Substitutions in a nanobody against a Cellvibrionaceae HPt domain-containing protein

The target is an HPt domain-containing protein from Cellvibrionaceae: MTEAVIDTAVLNEMFGDDQALTRAILDQFRRSAAPYMVELVSAMGGRSADGVGALAHKLKSSSRTIGATPLGDLCECLEQAARQQDWEAMVRLQPEVEQMLQQVLQAVEQDSTS

The starting nanobody, numbered sequentially along the chain: QVQLQESGGGLVEAGGSLRLSCLGSGLISSFYAIGWFRQAPGKEREFVASIRISDGYTNYADSVKGRFTISRDNAKNTVYLQMSSLKPEDTAVYYCAGVTRSLQLVWGQGTQVTVSS

Computed backbone of the complex, before any changes:
Amino acid sequence: MTEAVIDTAVLNEMFGDDQALTRAILDQFRRSAAPYMVELVSAMGGRSADGVGALAHKLKSSSRTIGATPLGDLCECLEQAARQQDWEAMVRLQPEVEQMLQQVLQAVEQDSTS
Amino acid sequence: QVQLQESGGGLVEAGGSLRLSCLGSGLISSFYAIGWFRQAPGKEREFVASIRISDGYTNYADSVKGRFTISRDNAKNTVYLQMSSLKPEDTAVYYCAGVTRSLQLVWGQGTQVTVSS
């Protein structure tokens, strides 16, 4: 049994019986994930702390919208590390963010069946 | 960047009425839905009501059906929660929440509603 890494309760409650809107929001998250990963890799490779922070902020917000709290928390840590220009922390956090994002994407795929 | 701000909370006698407002810093047309949640002391936050922005479809928790009405005024960029027939068990902090088209979940800071008997 795959443990859920997302929680759509808030969305489902807000939308009532209209699962199409919850599904649209999950789909929008899925479509944005690859661009976010490219943006993260580019900012880390170019050693742009501002770029890392901007990406972390966007992914944090998107993650928390779909109830992906572990990913959102990792992104908050990454955003803070970027604000402090703590490259050792950013390098350590990058693979954790990437791995958690993959788990979230798998959960979104499973929940987005119609 | 989009923010939501609640107002209209206060003290009201049982059986009374109160209208909460949720004002957006950006256009509410940029949301899929906006809704209200509440949290009483020592309890989990619970859903109250929501409105789907595209067509105005509303949804209510069973505990408030018939007593609360959610509505919107696009010109004032505001969503309202009209509360009637208030009971002491409606006492809680009420939060406005919304999901934008850019996948941003935003919460207000909350407004206290206290229903005395």

All structures and effects on binding here are computed estimates that have not been tested experimentally.

The first variant combines Y32H in CDR1 with G98R and L103Y in CDR3, and the predicted consequence is weaker binding. In the starting binder, Y32 rests on target L21 and I25 and hydrogen bonds to Q28. Binder L103 lies against target I25, Q28 and F29, while G98 only grazes target M14. The variant has no reliable docked structure. Disturbing two largely hydrophobic contacts could be responsible, though the three changes cannot be separated.

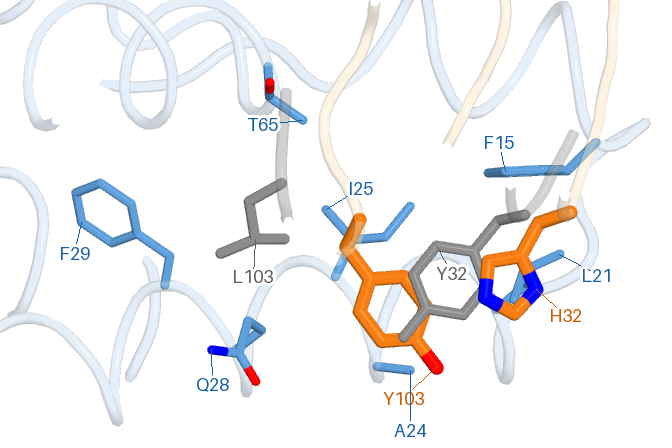
L103Y and Y32H near target L21, I25, Q28 and F29, with old side chains gray, new ones orange and target residues blue. Only one of the repeated predictions is pictured each time, with dashes for its possible hydrogen bonds; the text follows the consensus of the predictions, so the two can differ.

According to the prediction, the variant with Y32F and S50Y binds better than the starting design. Binder F32 gives up the hydrogen bond to target Q28 but lies against A24, I25 and Q28, a helical surface that plausibly suits a plain aromatic ring. In CDR2, Y50 trades serine's contacts with target M14 for contacts with F15 and L21 and a hydrogen bond to D18. Either could account for the gain, and both are carried forward.

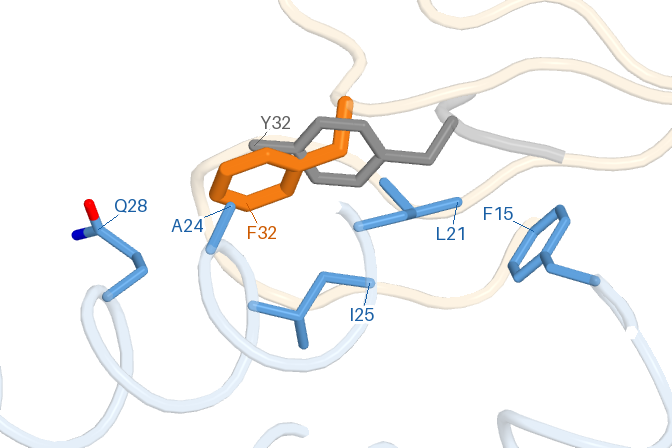
Y32F beside target L21, A24, I25 and Q28.

With G98L and Q104D, both in CDR3, predicted affinity falls sharply. Binder G98 has no steady target contact in the best design so far, and Q104 only brushes target S61 and T65. The variant cannot be placed with confidence, and such sparse contacts do not explain why.

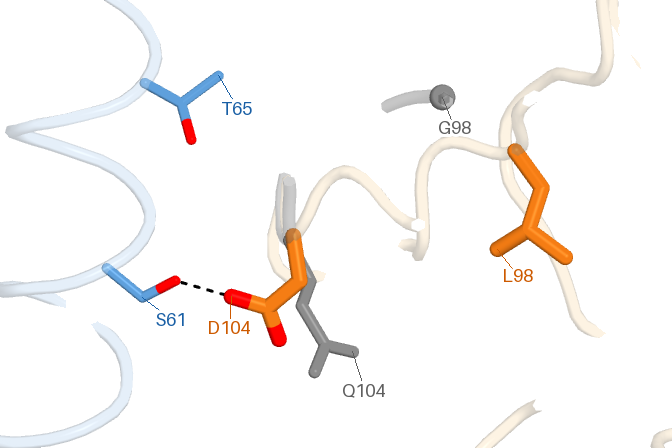
Q104D and G98L, with target S61 and T65.

The predicted consequence of S30N, Y50S and R101F is stronger binding. Binder position 30 makes no steady contact either way. The restored S50 keeps contact with target F15 but gives up D18 and L21, while framework F47 gains target F15 and G16. In CDR3, F101 forms a backbone hydrogen bond to target Q28, which R101 only grazed. No single substitution can be credited, but tyrosine at 50 appears dispensable. This becomes the best design so far.

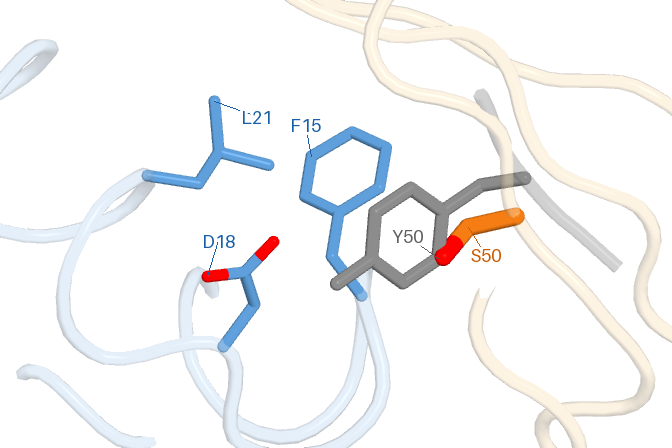
Y50S beside target F15, D18 and L21.

The variant with A33V and L103E is predicted to bind much worse than the best design so far. In CDR1, A33 touches target F15 and L21, whereas V33 touches M14 and F15, and its neighbor F32 loses target A24 and Q28. Binder E103 keeps the backbone hydrogen bond to target T65 but loses F29 and S62. A carboxylate is probably a poor substitute for leucine on this partly hydrophobic patch, although valine may contribute to the loss.

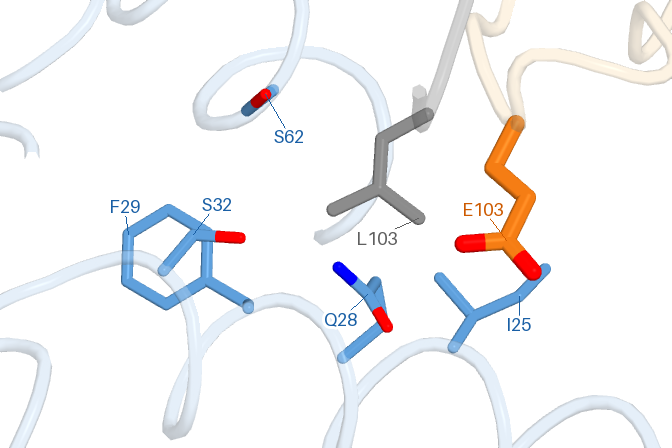
L103E among target I25, Q28, F29 and S62.

With A33I and G35F in CDR1, expected affinity drops steeply. Binder A33 sits against target F15 and L21, and G35 is just within reach of F15. No trustworthy complex emerges. Two larger side chains may leave too little room for the target's phenylalanine.

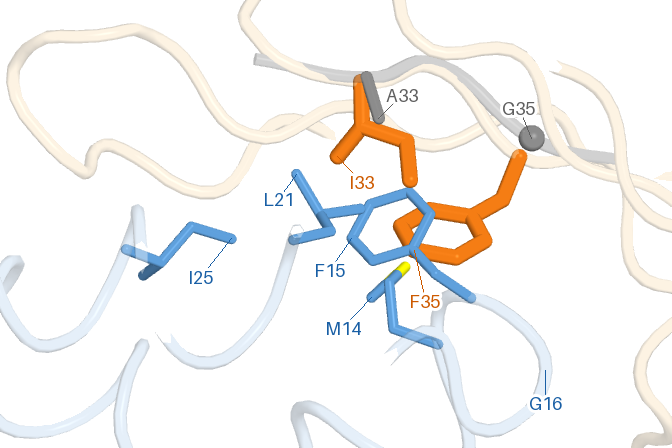
G35F and A33I laid onto the earlier design's pose, near target M14, F15 and L21.

For T58A in CDR2, the predicted consequence is essentially unchanged binding. Neither threonine nor alanine makes steady contact with the target, which fits a neutral result. The binder keeps T58.

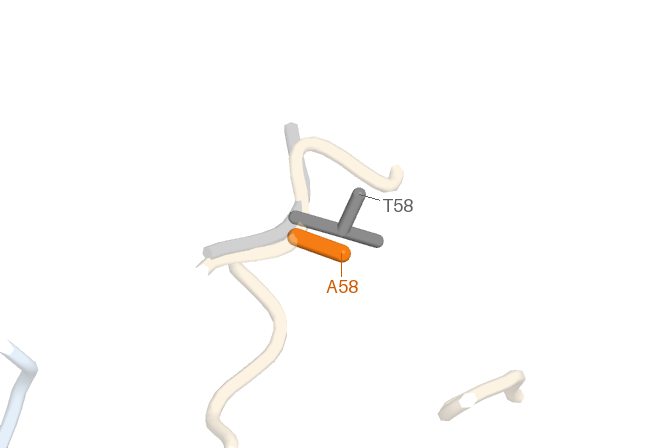
T58A, with no target residue close enough to be drawn.

According to the prediction, combining R52N, G98V and S102H gives far weaker binding than the best design so far. In CDR2, R52 forms a salt bridge with target D18 and leans on L21. Binder G98 and S102 merely skim target F15 and S62, respectively. The variant's placement is uncertain. Short, neutral asparagine cannot make that salt bridge, so it is a reasonable suspect among the three.

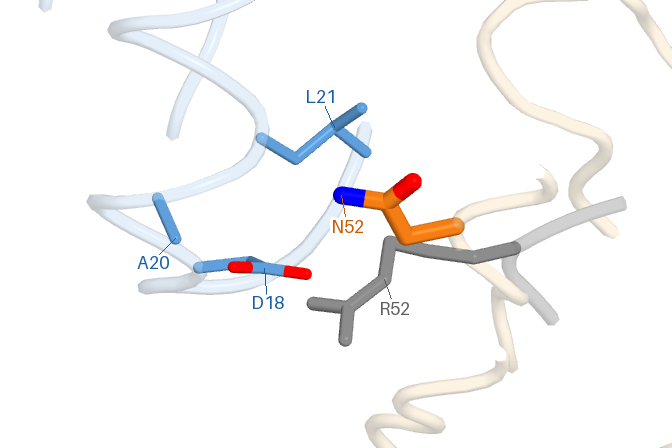
R52N near target D18, A20 and L21.

With Y57V and G98D, modeled affinity falls a long way. Binder Y57, in CDR2, has marginal contact with target D18, as G98 does with F15, and the variant finds no dependable binding position. A charge beside the target's aromatic ring could be costly, but the lost tyrosine may matter too.

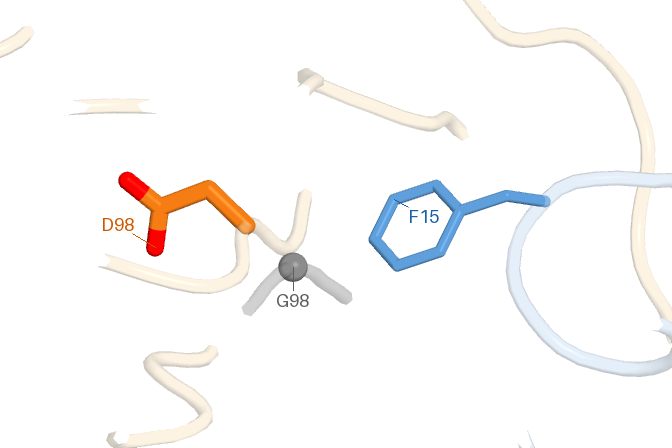
G98D beside target F15.

The expected consequence of F32P and N59E is greatly weakened binding. Binder F32 covers target L21, A24, I25 and Q28, while N59 in CDR2 hydrogen bonds to the backbone of target F15 and G16. The new complex cannot be modeled reliably. Proline removes the aromatic ring and constrains CDR1, and glutamate brings negative charge toward the target's acidic D17 and D18, so both are plausible liabilities.

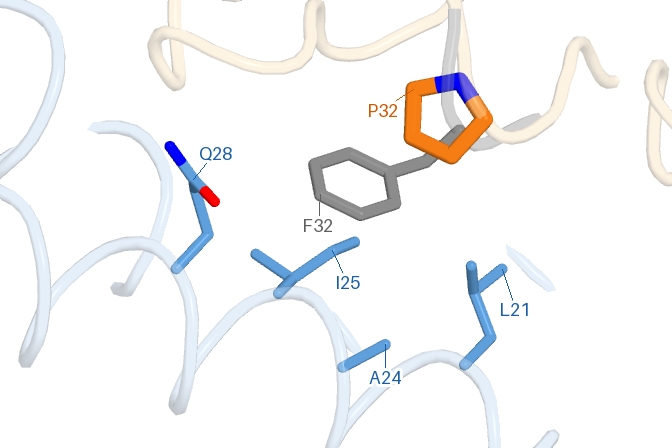
F32P laid onto the earlier design's pose, near target L21, A24, I25 and Q28.

The variant with G98L alone is predicted to bind better than the best design so far. Like glycine, leucine only grazes target F15, and the contact changes occur elsewhere. Framework R45 gains a salt bridge to target E13, binder F47 gains a backbone-to-backbone hydrogen bond with that same residue, and binder A97 meets target F15. Binder N59 loses its hydrogen bonds, and V99 loses target T65. Leucine may work indirectly, by adjusting how CDR3 and the framework sit, and it is carried forward. This casts suspicion on Q104D in the earlier pairing, although the background differed.

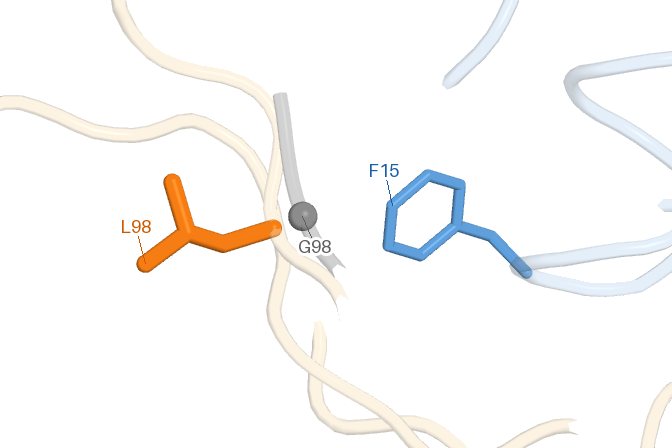
G98L beside target F15.

With N59H and L98V, predicted affinity falls heavily. Binder H59 hydrogen bonds to target D18, where asparagine only skimmed the F15 to D18 loop, but V98 has no steady contact. The links from binder R45 and F47 to target E13 disappear, as does the contact of binder A97 with target F15. The new hydrogen bond apparently cannot compensate, whichever substitution causes these losses.

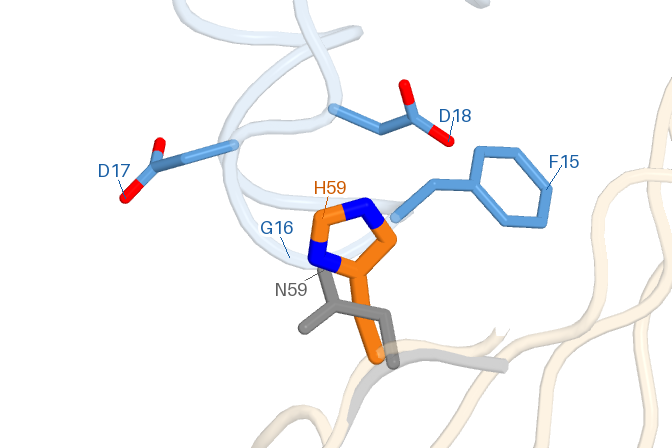
N59H beside target F15, G16, D17 and D18.

The computed consequence of A97L and L103I in CDR3 is much weaker binding. Binder L97 keeps target F15 but loses alanine's contact with M14. Binder I103 still touches target I25, Q28, F29 and S62, but no longer makes the backbone hydrogen bond to T65. The whole binder shifts, pulling its A33 off target F15 and L21. Both replacements are hydrophobic, so size and shape probably matter here as well.

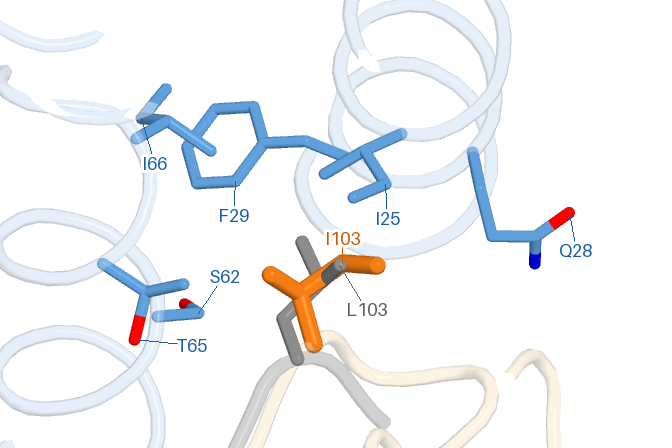
L103I among target I25, Q28, F29, S62 and T65.

According to the prediction, the variant with F32S and L103M binds far worse than the best design so far. Binder F32 and L103 both lie against target I25 and Q28, and the variant has no convincing bound arrangement. Serine removes most of one hydrophobic contact surface, while methionine makes the other more flexible. Their separate costs are unknown.

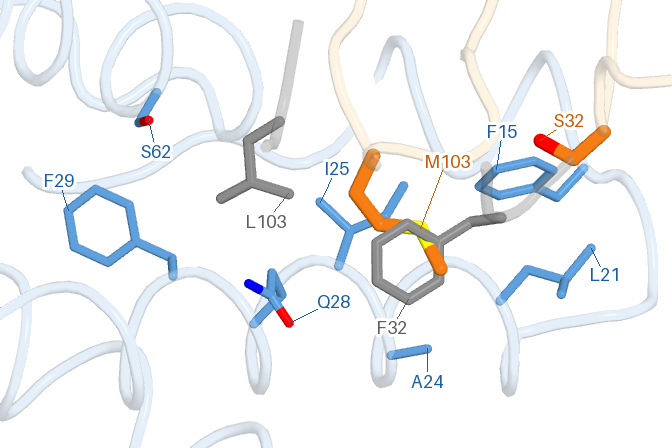
L103M and F32S near target A24, I25, Q28 and F29.

With R52I, expected affinity drops sharply. Isoleucine retains contact with target L21 but cannot form the salt bridge to D18. The binder shifts, its Y57 hydrogen bonds to target D18 instead, and its A33 loses target F15 and L21. This single substitution suggests that arginine helps hold the binding orientation.

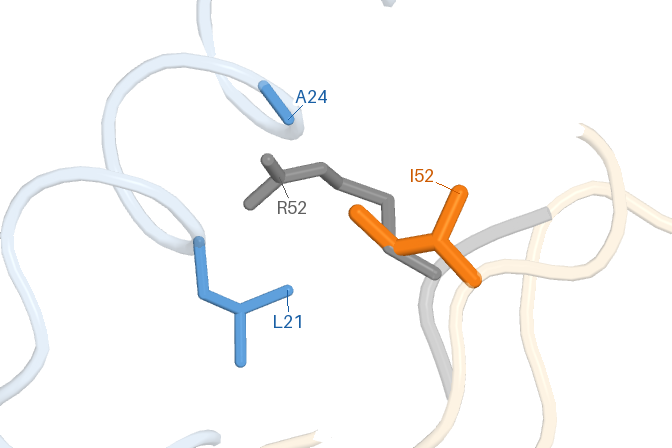
R52I near target L21 and A24, with the old binder laid onto the new pose.

For R52K, the predicted consequence is greatly weakened binding. Lysine touches target L21 but makes no salt bridge to D18, and binder R45 and F47 lose their bonds to target E13. Positive charge alone seems insufficient. Arginine's reach and its flat group of hydrogen bond donors probably suit this aspartate better.

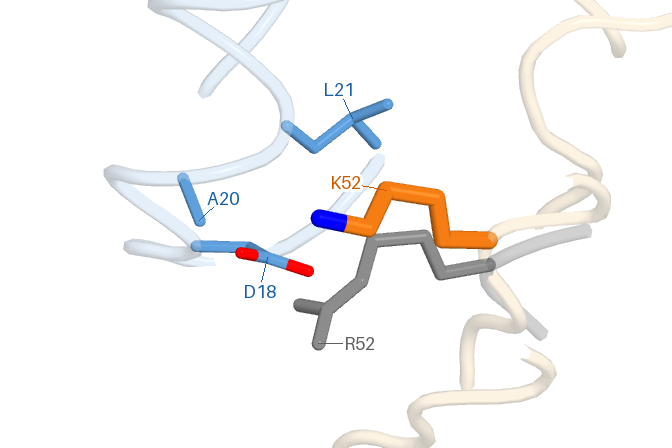
R52K near target D18, A20 and L21.

The variant with I34L and L105K is predicted to bind much more weakly than the best design so far. In CDR1, position 34 loses its faint contact with target F15. In CDR3, K105 retains target M14 and T65 but loses leucine's contact with F15, and the bonds to target E13 also go. Lysine's charge may suit this hydrophobic spot poorly, though I34L could share the blame.

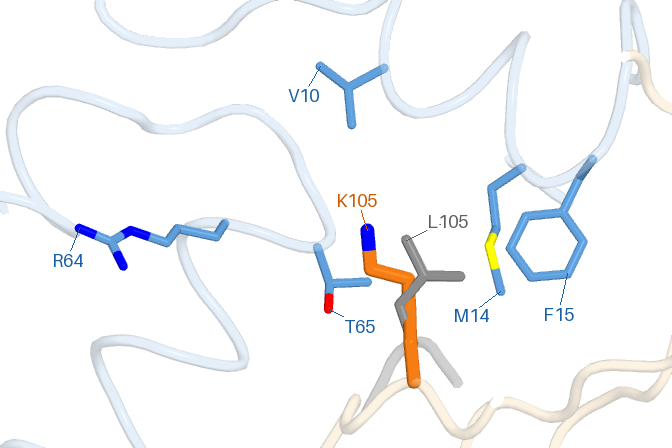
L105K near target M14, F15 and T65.

With N59K and S102M, modeled affinity falls. Binder K59 settles against target G16 without forming a salt bridge to nearby D17 or D18. Binder M102, like serine, only brushes target Y36 and S62, and binder L105 gains target L11. These contacts do not explain the decline.

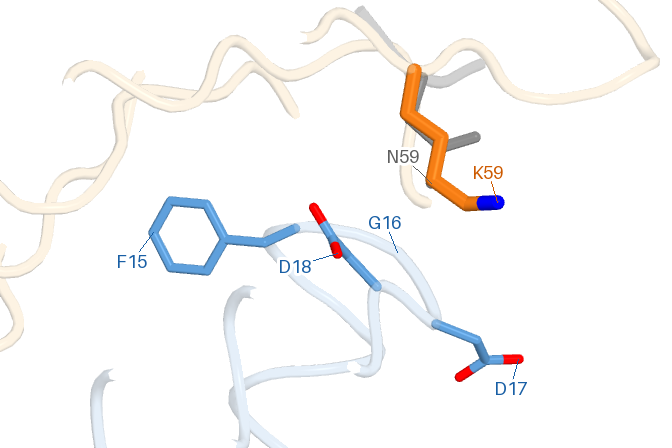
N59K beside target F15, G16, D17 and D18.

The predicted consequence of L98I is about the same binding. Isoleucine grazes target F15 just as leucine does. The salt bridge between binder R45 and target E13 disappears, suggesting that it is not essential by itself. The binder keeps L98.

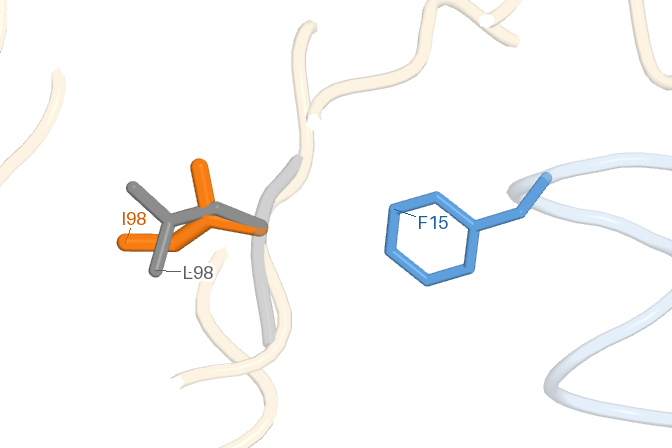
L98I beside target F15.

The best design overall carries S30N, Y32F, G98L and R101F. It has a confidently modeled interface and is predicted to bind far better than the start: QVQLQESGGGLVEAGGSLRLSCLGSGLISNFFAIGWFRQAPGKEREFVASIRISDGYTNYADSVKGRFTISRDNAKNTVYLQMSSLKPEDTAVYYCALVTFSLQLVWGQGTQVTVSS

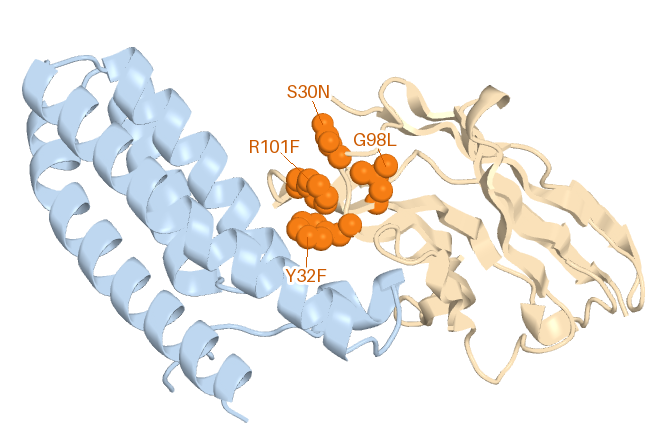
The final complex, with the target pale blue, the binder pale orange and side chains that differ from the start as orange spheres.

The predictions favor a binder that covers two hydrophobic areas of this target. Around target M14 and F15, they favor small residues at binder 33, 35 and 97, alongside F37, F47, V99, L105 and W107. Along the target helix bearing A24, I25, Q28 and F29, they favor an aromatic ring at binder 32 and leucine at 103, with backbone hydrogen bonds from binder 101 to target Q28 and from binder 103 to target T65.

The clearest single-substitution evidence supports arginine at binder 52, paired with target D18, and leucine or isoleucine at binder 98, where the benefit appears indirect. The predictions argue against replacing R52, even with lysine. More tentatively, because these changes came in combinations, they disfavor added bulk at binder 33, 35 and 97, loss of the ring at 32, replacement of N59 or L103, and charged side chains at 98, 104 and 105.